A nanobody at the acidic loop of the esterase YqiA

The most distinctive residue of this site is a glutamate in an exposed loop of the esterase YqiA from Pseudomonadota. Two aspartates share its loop, so the surface there is strongly negative, yet its backbone also offers hydrogen-bonding partners, and a largely nonpolar patch lies close by. A binder must deal with both characters at once.

The target is YqiA: MIVYLHGFCSSPRSEKATLLGRRMAERALADRFWCEQLPPGPRQAIEFVEGVLAKCRTRPALVGSSLGGYYATHLAEKHDLRAVLINPAAFAYRSLAPAVGRHRNLHTGEPFEFTERHLAELARLEVPRLSHPERFWLLVETGDEVLDYREAVEKYSGARQTVIEGGDHSFRHFADYLDAIIDFSLAP

The binder is a nanobody: QVQLVESGGGLVRPGGSLRLSCAASGSAIRDYSMGWYRQAPGKQRELVARIYRSGSTHYADSVKGRFTISRDNAKNAVYLQMNSLKPEDTAVYYCNAAVPLADAIDYWGQGTQVTVSS

In silico complex, binder last:
Amino acid sequence: MIVYLHGFCSSPRSEKATLLGRRMAERALADRFWCEQLPPGPRQAIEFVEGVLAKCRTRPALVGSSLGGYYATHLAEKHDLRAVLINPAAFAYRSLAPAVGRHRNLHTGEPFEFTERHLAELARLEVPRLSHPERFWLLVETGDEVLDYREAVEKYSGARQTVIEGGDHSFRHFADYLDAIIDFSLAP
Amino acid sequence: QVQLVESGGGLVRPGGSLRLSCAASGSAIRDYSMGWYRQAPGKQRELVARIYRSGSTHYADSVKGRFTISRDNAKNAVYLQMNSLKPEDTAVYYCNAAVPLADAIDYWGQGTQVTVSS
Repeated sequence: MIVYLHGFCSSPRSEKATLLGRRMAERALADRFWCEQLPPGPRQAIEFVEGVLAKCRTRPALVGSSLGGYYATHLAEKHDLRAVLINPAAFAYRSLAPAVGRHRNLHTGEPFEFTERHLAELARLEVPRLSHPERFWLLVETGDEVLDYREAVEKYSGARQTVIEGGDHSFRHFADYLDAIIDFSLAP
Repeated sequence: QVQLVESGGGLVRPGGSLRLSCAASGSAIRDYSMGWYRQAPGKQRELVARIYRSGSTHYADSVKGRFTISRDNAKNAVYLQMNSLKPEDTAVYYCNAAVPLADAIDYWGQGTQVTVSS
């Protein structure tokens, strides 16, 4: 089972989620892919995903983009799982502090509010030090205009790291890594 | 909503200097990652320099040591100091403000021409 965690204001209709889901279907693995709309509150999002993880018959792996990478780090550390992190928000509490206020989902248009309480919830999810860095695979593009990639490179020291020169926050090279991500995530 | 207006472009001889300015209005830039990009005729737009909310900076290899990006949050402005200019620096230079929230949502200025020529 691969559990995909989308980013802030995003949804299961993101380009990356769609590409990964399609590739898994092409490999006859469609029933081993999970991607649903996360609640906008961080505590609710973690509880929602934990409910999914508890129902997995085999050990799941996590794939998280941006804010979803922050969640994947917390869940993987807590539940002893593998995680693939795509341009992750290594310090989401700091990165999303300016985002307090009203927003709309990029794909559905649904309104939601991001609050100071939500920032406090993000801070409580922080993993200061990874117990098993080898369970993580970091993928970043140095041209990321939203997040300084060097923060993630430092945070995930000891993890497998793929650092691509150029690109942007959407991670333009994602299609090139689909099979490698699936193989890493589903390895025995 | 952020509006960005670049200024300070012009004609300069090789080895010369220019200082580009980007004036922002509509929102405070302290909450944004700010960048300078350039596009030469027939080429794709490329990152020149970026300054993150933290104050950390990133430069294209071709401009390291010659260009310096800075921000003044009180004046709501971003600057690009360009020293030791070369003919290959000739381009339209664009200011960019990236929102911290969503994939690929950012704001662009109209651009200012920089020409480095004998």

The glutamate is E145, its acidic neighbors are D144 and D148, and the nonpolar patch includes L96, P98, A99 and L106. Residues are numbered sequentially along each chain, not by an antibody scheme. Nothing here was measured: the structures are computed, and every reported effect rests on an interface score from a structure prediction model.

In the starting nanobody, S33 of CDR1 and R50 of CDR2 hydrogen-bonded to the backbone of target E145, and Y52 of CDR2 to that of D144. CDR3 lay over the nonpolar patch.

Trial 1 made two replacements in the starting design, D31Y in CDR1 and Y52D in CDR2. For binding to the target, D31Y/Y52D was predicted to be strongly detrimental, and the parent was kept. D31 had rested against target P98, while Y52 had bonded to the D144 backbone and covered L147 and D148. Neither new side chain could be placed with confidence. Aspartate is small and negative, which probably suits an acidic loop poorly, but the pair was not separated.

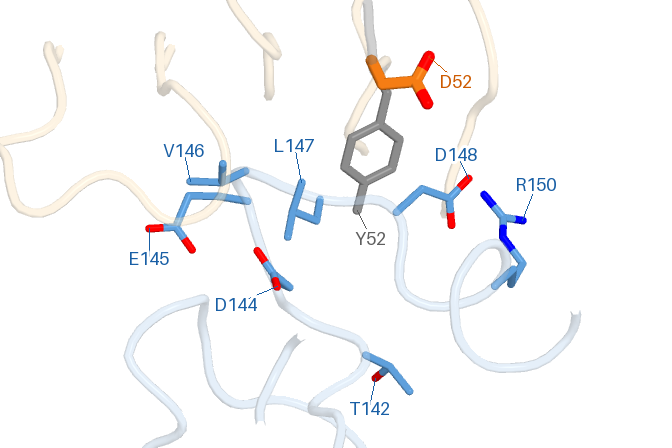
Y52D, with the old side chain in gray, the new one in orange and target residues including D144, L147 and D148 in blue; the variant is laid onto the earlier design's pose. Dashes in these pictures mark polar contacts in a single prediction; only those that persist from model to model count as bonds in the text.

Trial 2 returned to the starting design and made S33A in CDR1 and L101F in CDR3. S33A/L101F — call: much worse, as a prediction. The parent stayed. S33 had bonded to the backbone of E145, and L101 had sat against target F8 and L96. Alanine cannot make a side-chain hydrogen bond, a likely part of the loss, though the model placed neither new residue reliably and the share of each is unknown.

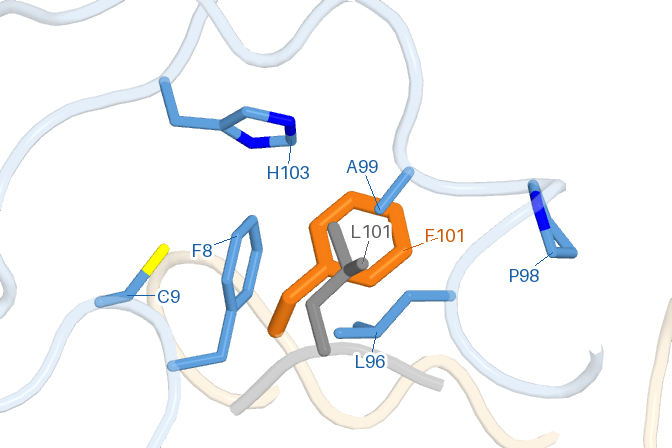
L101F, with target residues including F8, C9 and L96.

Trial 3, still on the starting design, combined H58K in CDR2 with P100L in CDR3. Seemingly, the H58K/P100L variant's predicted affinity for the target, compared with that of the parent, was higher, and both replacements were carried forward. H58 had only grazed T142, Y149 and R150; K58 hydrogen-bonded to the backbone of T142. P100 had touched P98, whereas L100 lay against S95, L96, V146 and H169. The wider nonpolar contact of leucine may have helped, as may the lysine's bond; the trial cannot divide the credit.

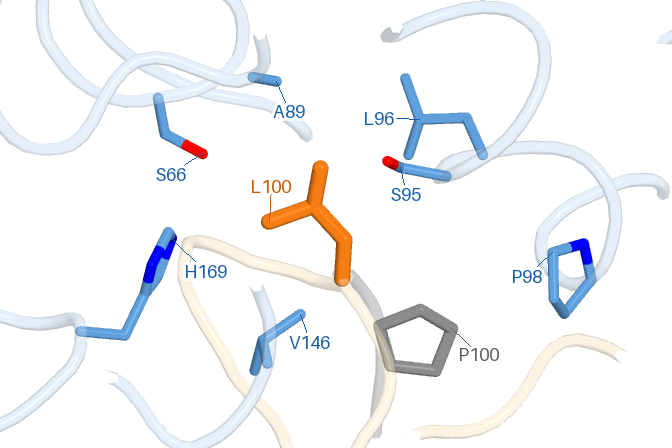
P100L, with target residues including S95, L96, V146 and H169.

Trial 4 made V99I in CDR3 of this new parent. V99I, when placed in the parent, was predicted to shift binding to the target favorably, and it was kept. The local contacts do not show why: V99 had rested on P98, and I99 made only faint contact with P98 and V146. Elsewhere, R53 moved from R94 to P98, K58 gave up its bond to T142 but reached Y149, and A104 met E145. The benefit may lie in that resettling.

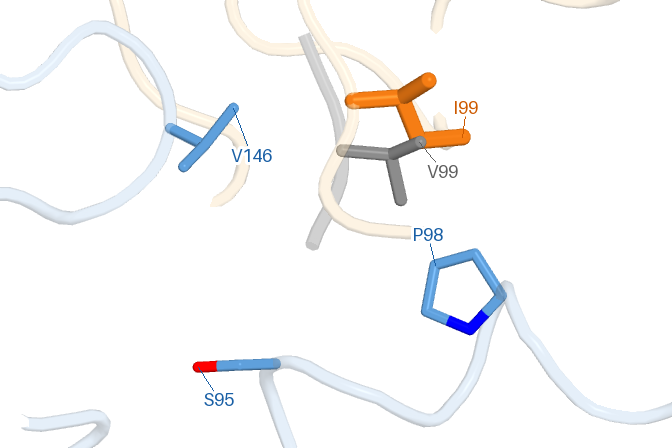
V99I, with target residues S95, P98 and V146.

Trial 5 placed S54R in CDR2 of the parent now carrying K58, I99 and L100. If S54R is tested, it should come out well behind the parent, according to the prediction, so S54 was retained. The serine had merely skimmed target E151. The arginine instead lay against V100, and the whole binding pose shifted, with K58 losing Y149 and A104 losing E145. A long, charged side chain was probably too bulky to fit here without disturbing its neighbors.

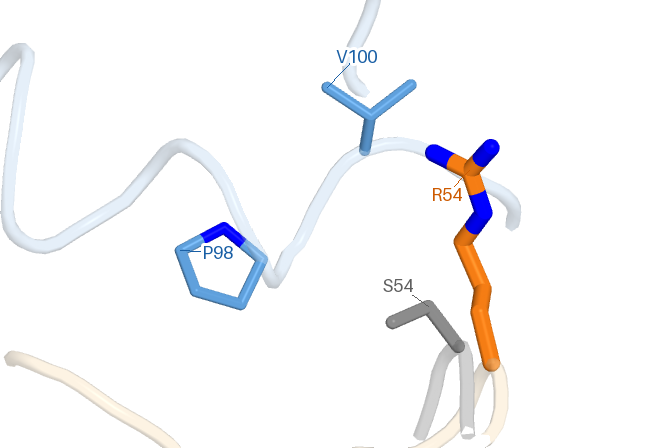
S54R, with target residues P98 and V100; the old binder is laid onto the new pose.

Trial 6 joined S33Y in CDR1 to K58L in CDR2. For binding to the target, S33Y/K58L was predicted to be strongly detrimental, and the parent was unchanged. S33 had bonded to the E145 backbone, and K58 had lain along T142 and Y149. Neither replacement settled into a reliable position. Tyrosine is far larger than serine and leucine has no charge or hydrogen-bonding group, so either could be at fault.

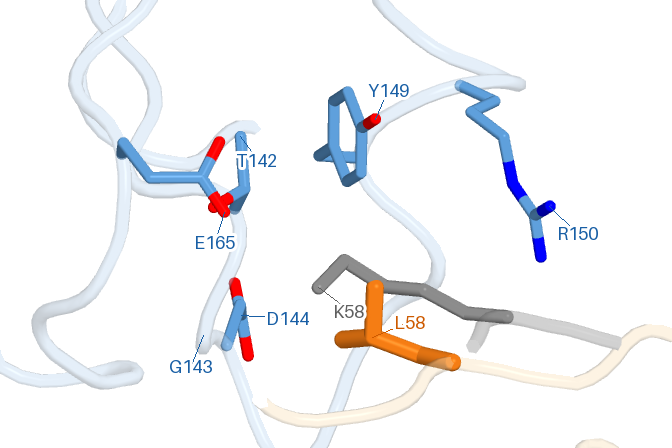
K58L, with target residues including T142, D144 and Y149.

Trial 7 made I29V in CDR1. I29V — call: no difference, as a prediction, and the parent was kept. Neither isoleucine nor valine had a steady contact with the target. K58 went back to bonding with the T142 backbone and lost its packing against T142 and Y149, while A104 drew away from E145. The similar size and nonpolar character of the two side chains fit the flat result.

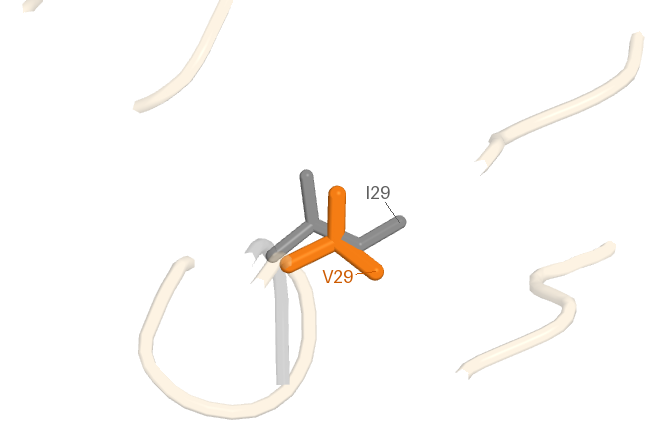
I29V, with no target residue close enough to be drawn.

Trial 8 made S56N in CDR2. Seemingly, the S56N variant's predicted affinity for the target, compared with that of the parent, was lower, and serine remained. Both side chains hydrogen-bonded to target D148, so that contact does not explain the drop. K58 lost Y149 and A104 lost V146; asparagine's greater bulk may have caused this, but that is only a guess.

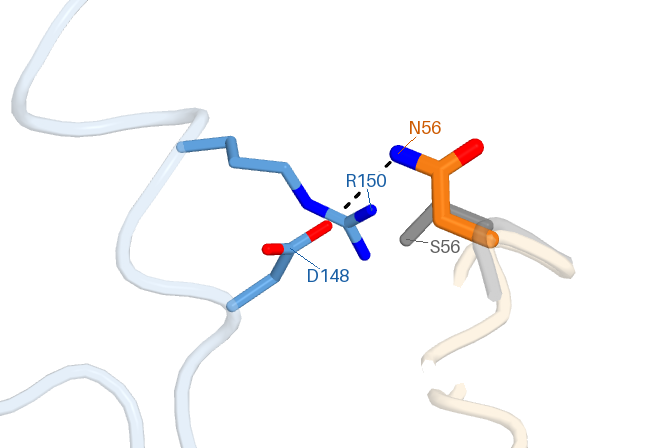
S56N, with target residues D148 and R150.

Trial 9 made D31F in CDR1 and A104N in CDR3. D31F/A104N, when placed in the parent, was predicted to shift binding to the target unfavorably, and neither was kept. F31 still rested on P98, as D31 had. A104 had lain against E145, V146 and H169, but N104 only brushed S170. Contacts of K58 with Y149 and of A102 with L106 also vanished. The visible loss centers on position 104, where a polar side chain may fit less well, yet D31F cannot be cleared.

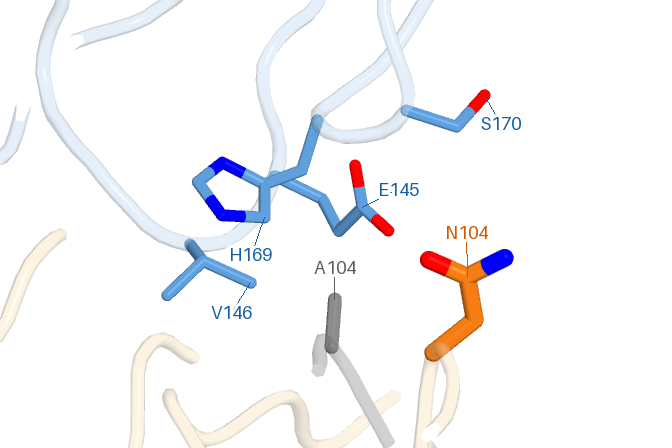
A104N, with target residues E145, V146, H169 and S170.

Trial 10 made Y52N alone in CDR2. If Y52N is tested, it should come out well behind the parent, by this prediction, so tyrosine stayed. Y52 had bonded to the backbone of D144 and covered V146, L147 and D148; the position of N52 was uncertain. Asparagine is polar but lacks the broad aromatic ring, which is probably what was missed.

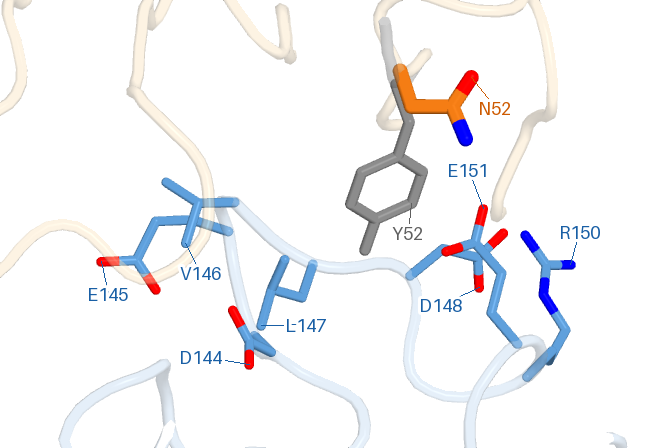
Y52N, with target residues including D144, V146, L147 and D148; the variant is laid onto the earlier design's pose.

Trial 11 paired R50K in CDR2 with A102I in CDR3. For binding to the target, R50K/A102I was predicted to be strongly detrimental, and the parent stood. The direct contacts scarcely explain it: K50 still bonded to the backbone of E145 and lay against that residue, and I102 touched C9 and L106 just as A102 had. The changes were nearby, where S33 switched its bond from the E145 backbone to that of V146 and K58 lost Y149.

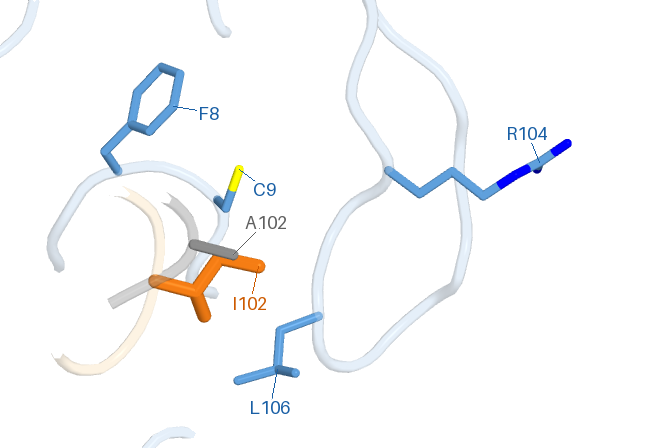
A102I, with target residues F8, C9, R104 and L106.

Trial 12 made A102G in CDR3. A102G — call: better, as a prediction, and glycine joined the parent. A102 had rested on C9 and L106; G102 made only light contact with them and with F8, while neighboring D103 moved against L106. Fewer side-chain atoms may suit a tight spot, though the contacts alone do not prove it.

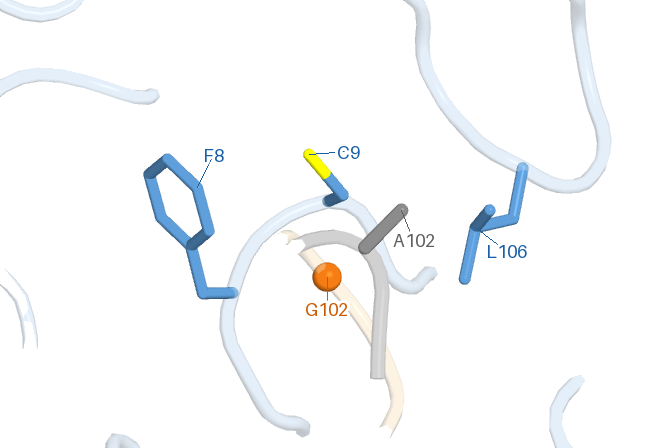
A102G, with target residues F8, C9 and L106.

Trial 13 made Y52S in CDR2 and L101G in CDR3 of the parent with G102. Seemingly, the Y52S/L101G variant's predicted affinity for the target, compared with that of the parent, was much lower, and both were dropped. Y52 had made its usual contacts with the acidic loop, and L101 had by now lain against A99. Neither small replacement was placed confidently. Both gave up nonpolar surface, a plausible cause that cannot be apportioned.

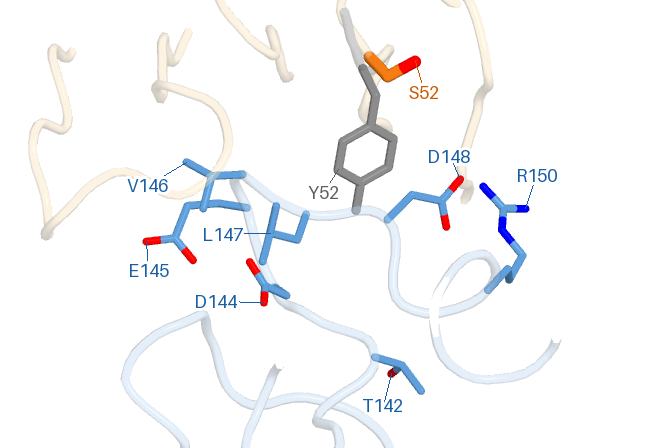
Y52S, with target residues including D144, V146, L147 and D148; the variant is laid onto the earlier design's pose.

Trial 14 made D103G in CDR3. D103G, when placed in the parent, was predicted to leave binding to the target where it was, and aspartate was kept. D103 had rested against L106, while G103 only skimmed F8 and H169. The contact with L106 apparently counted for little, perhaps because a charged side chain gains little from a nonpolar one.

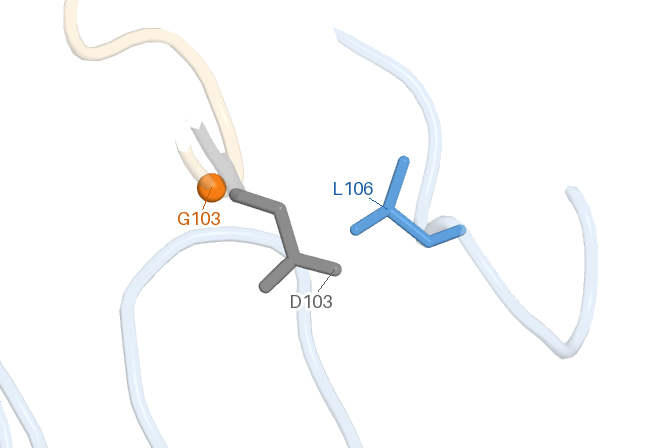
D103G, with target residue L106.

Trial 15 combined R50K in CDR2 with D103M in CDR3. If R50K/D103M is tested, it should come out well behind the parent, the prediction says, and neither was adopted. K50 kept the contacts of R50 with E145, and M103 lay against L106 as D103 had. What disappeared was the bond from S33 to the E145 backbone and the contact of K58 with Y149. The direct contacts again leave the size of the loss unexplained.

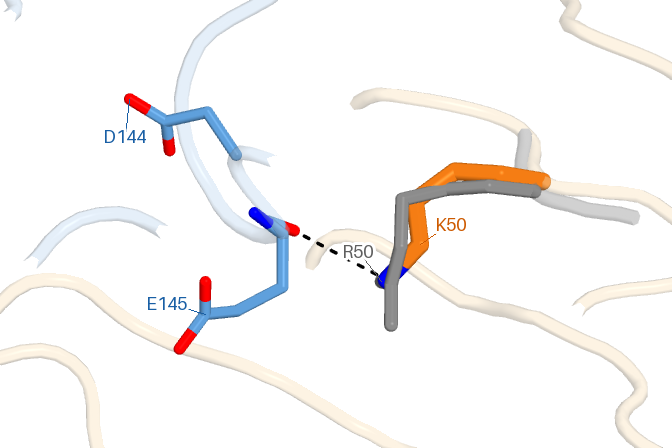
R50K, with target residues D144 and E145.

Trial 16 made L101I and D106H, both in CDR3. For binding to the target, L101I/D106H was predicted to be beneficial, and both were carried forward. L101 had touched A99; I101 lay against F8, C9 and L106. D106 had sat near E145, negative beside negative, whereas H106 hydrogen-bonded to E145 and rested on it. Removing that repulsion is a likely contribution, but the isoleucine's new contacts came at the same time. CDR1 also gained contacts with A97, P98 and V146, while R53 lost its bond to the R94 backbone and its contact with P98.

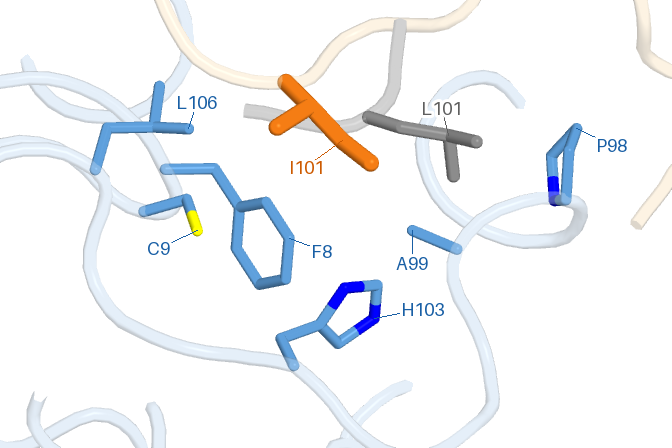
L101I, with target residues including F8, C9, A99 and L106.

Trial 17 made R53K in CDR2 of the parent now carrying I101 and H106. R53K — call: worse, as a prediction, and arginine stayed. R53 had formed a salt bridge with E151 and lain against R94 despite their matching charges. K53 instead bonded to the backbone of R94, and Y52 lost its contact with E145. Both side chains are positive, so charge alone was not enough; the lost salt bridge probably mattered.

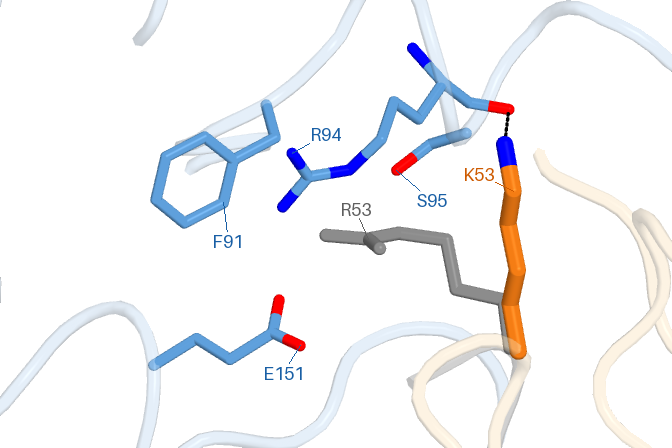
R53K, with target residues F91, R94, S95 and E151.

The overall best is therefore the parent that entered this last trial, carrying H58K, V99I, P100L, L101I, A102G and D106H. It was predicted to bind far better than the starting design.

The best design: QVQLVESGGGLVRPGGSLRLSCAASGSAIRDYSMGWYRQAPGKQRELVARIYRSGSTKYADSVKGRFTISRDNAKNAVYLQMNSLKPEDTAVYYCNAAILIGDAIHYWGQGTQVTVSS

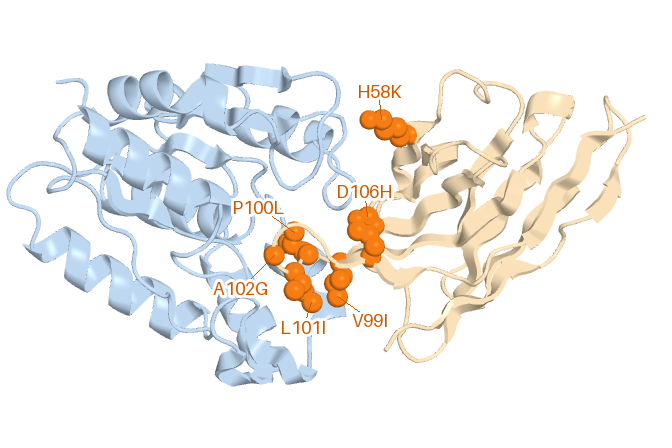
The whole final complex, with the target in pale blue, the binder in pale orange and the side chains that differ from the start as orange spheres.

What this target wants, as far as the predictions favor anything, is a binder that grips the acidic loop with CDR2 and covers the nonpolar patch with CDR3. Position 52 gives the clearest lesson: it calls for tyrosine, since asparagine alone was far worse, and aspartate and serine also failed in company. Position 53 favors arginine, which bridges to E151, over lysine. Arginine at 50 and serine at 33 both bond to the E145 backbone and are best kept, although their replacements were tried only in pairs. Small serines are favored at 54 and 56. Lysine at 58 appears useful, but was never tested apart from a partner.

In CDR3, the predictions favor isoleucine at 99 and glycine at 102, and, less certainly because each arrived with another change, leucine at 100, isoleucine at 101 and histidine at 106. Alanine at 104 also looks safer than asparagine. Position 103 tolerated glycine earlier, but in the final model D103 forms a salt bridge with K16, so its present worth is untested. The things to avoid are a small side chain in place of Y52, a bulky charged one at 54, and, probably, a negative charge facing E145.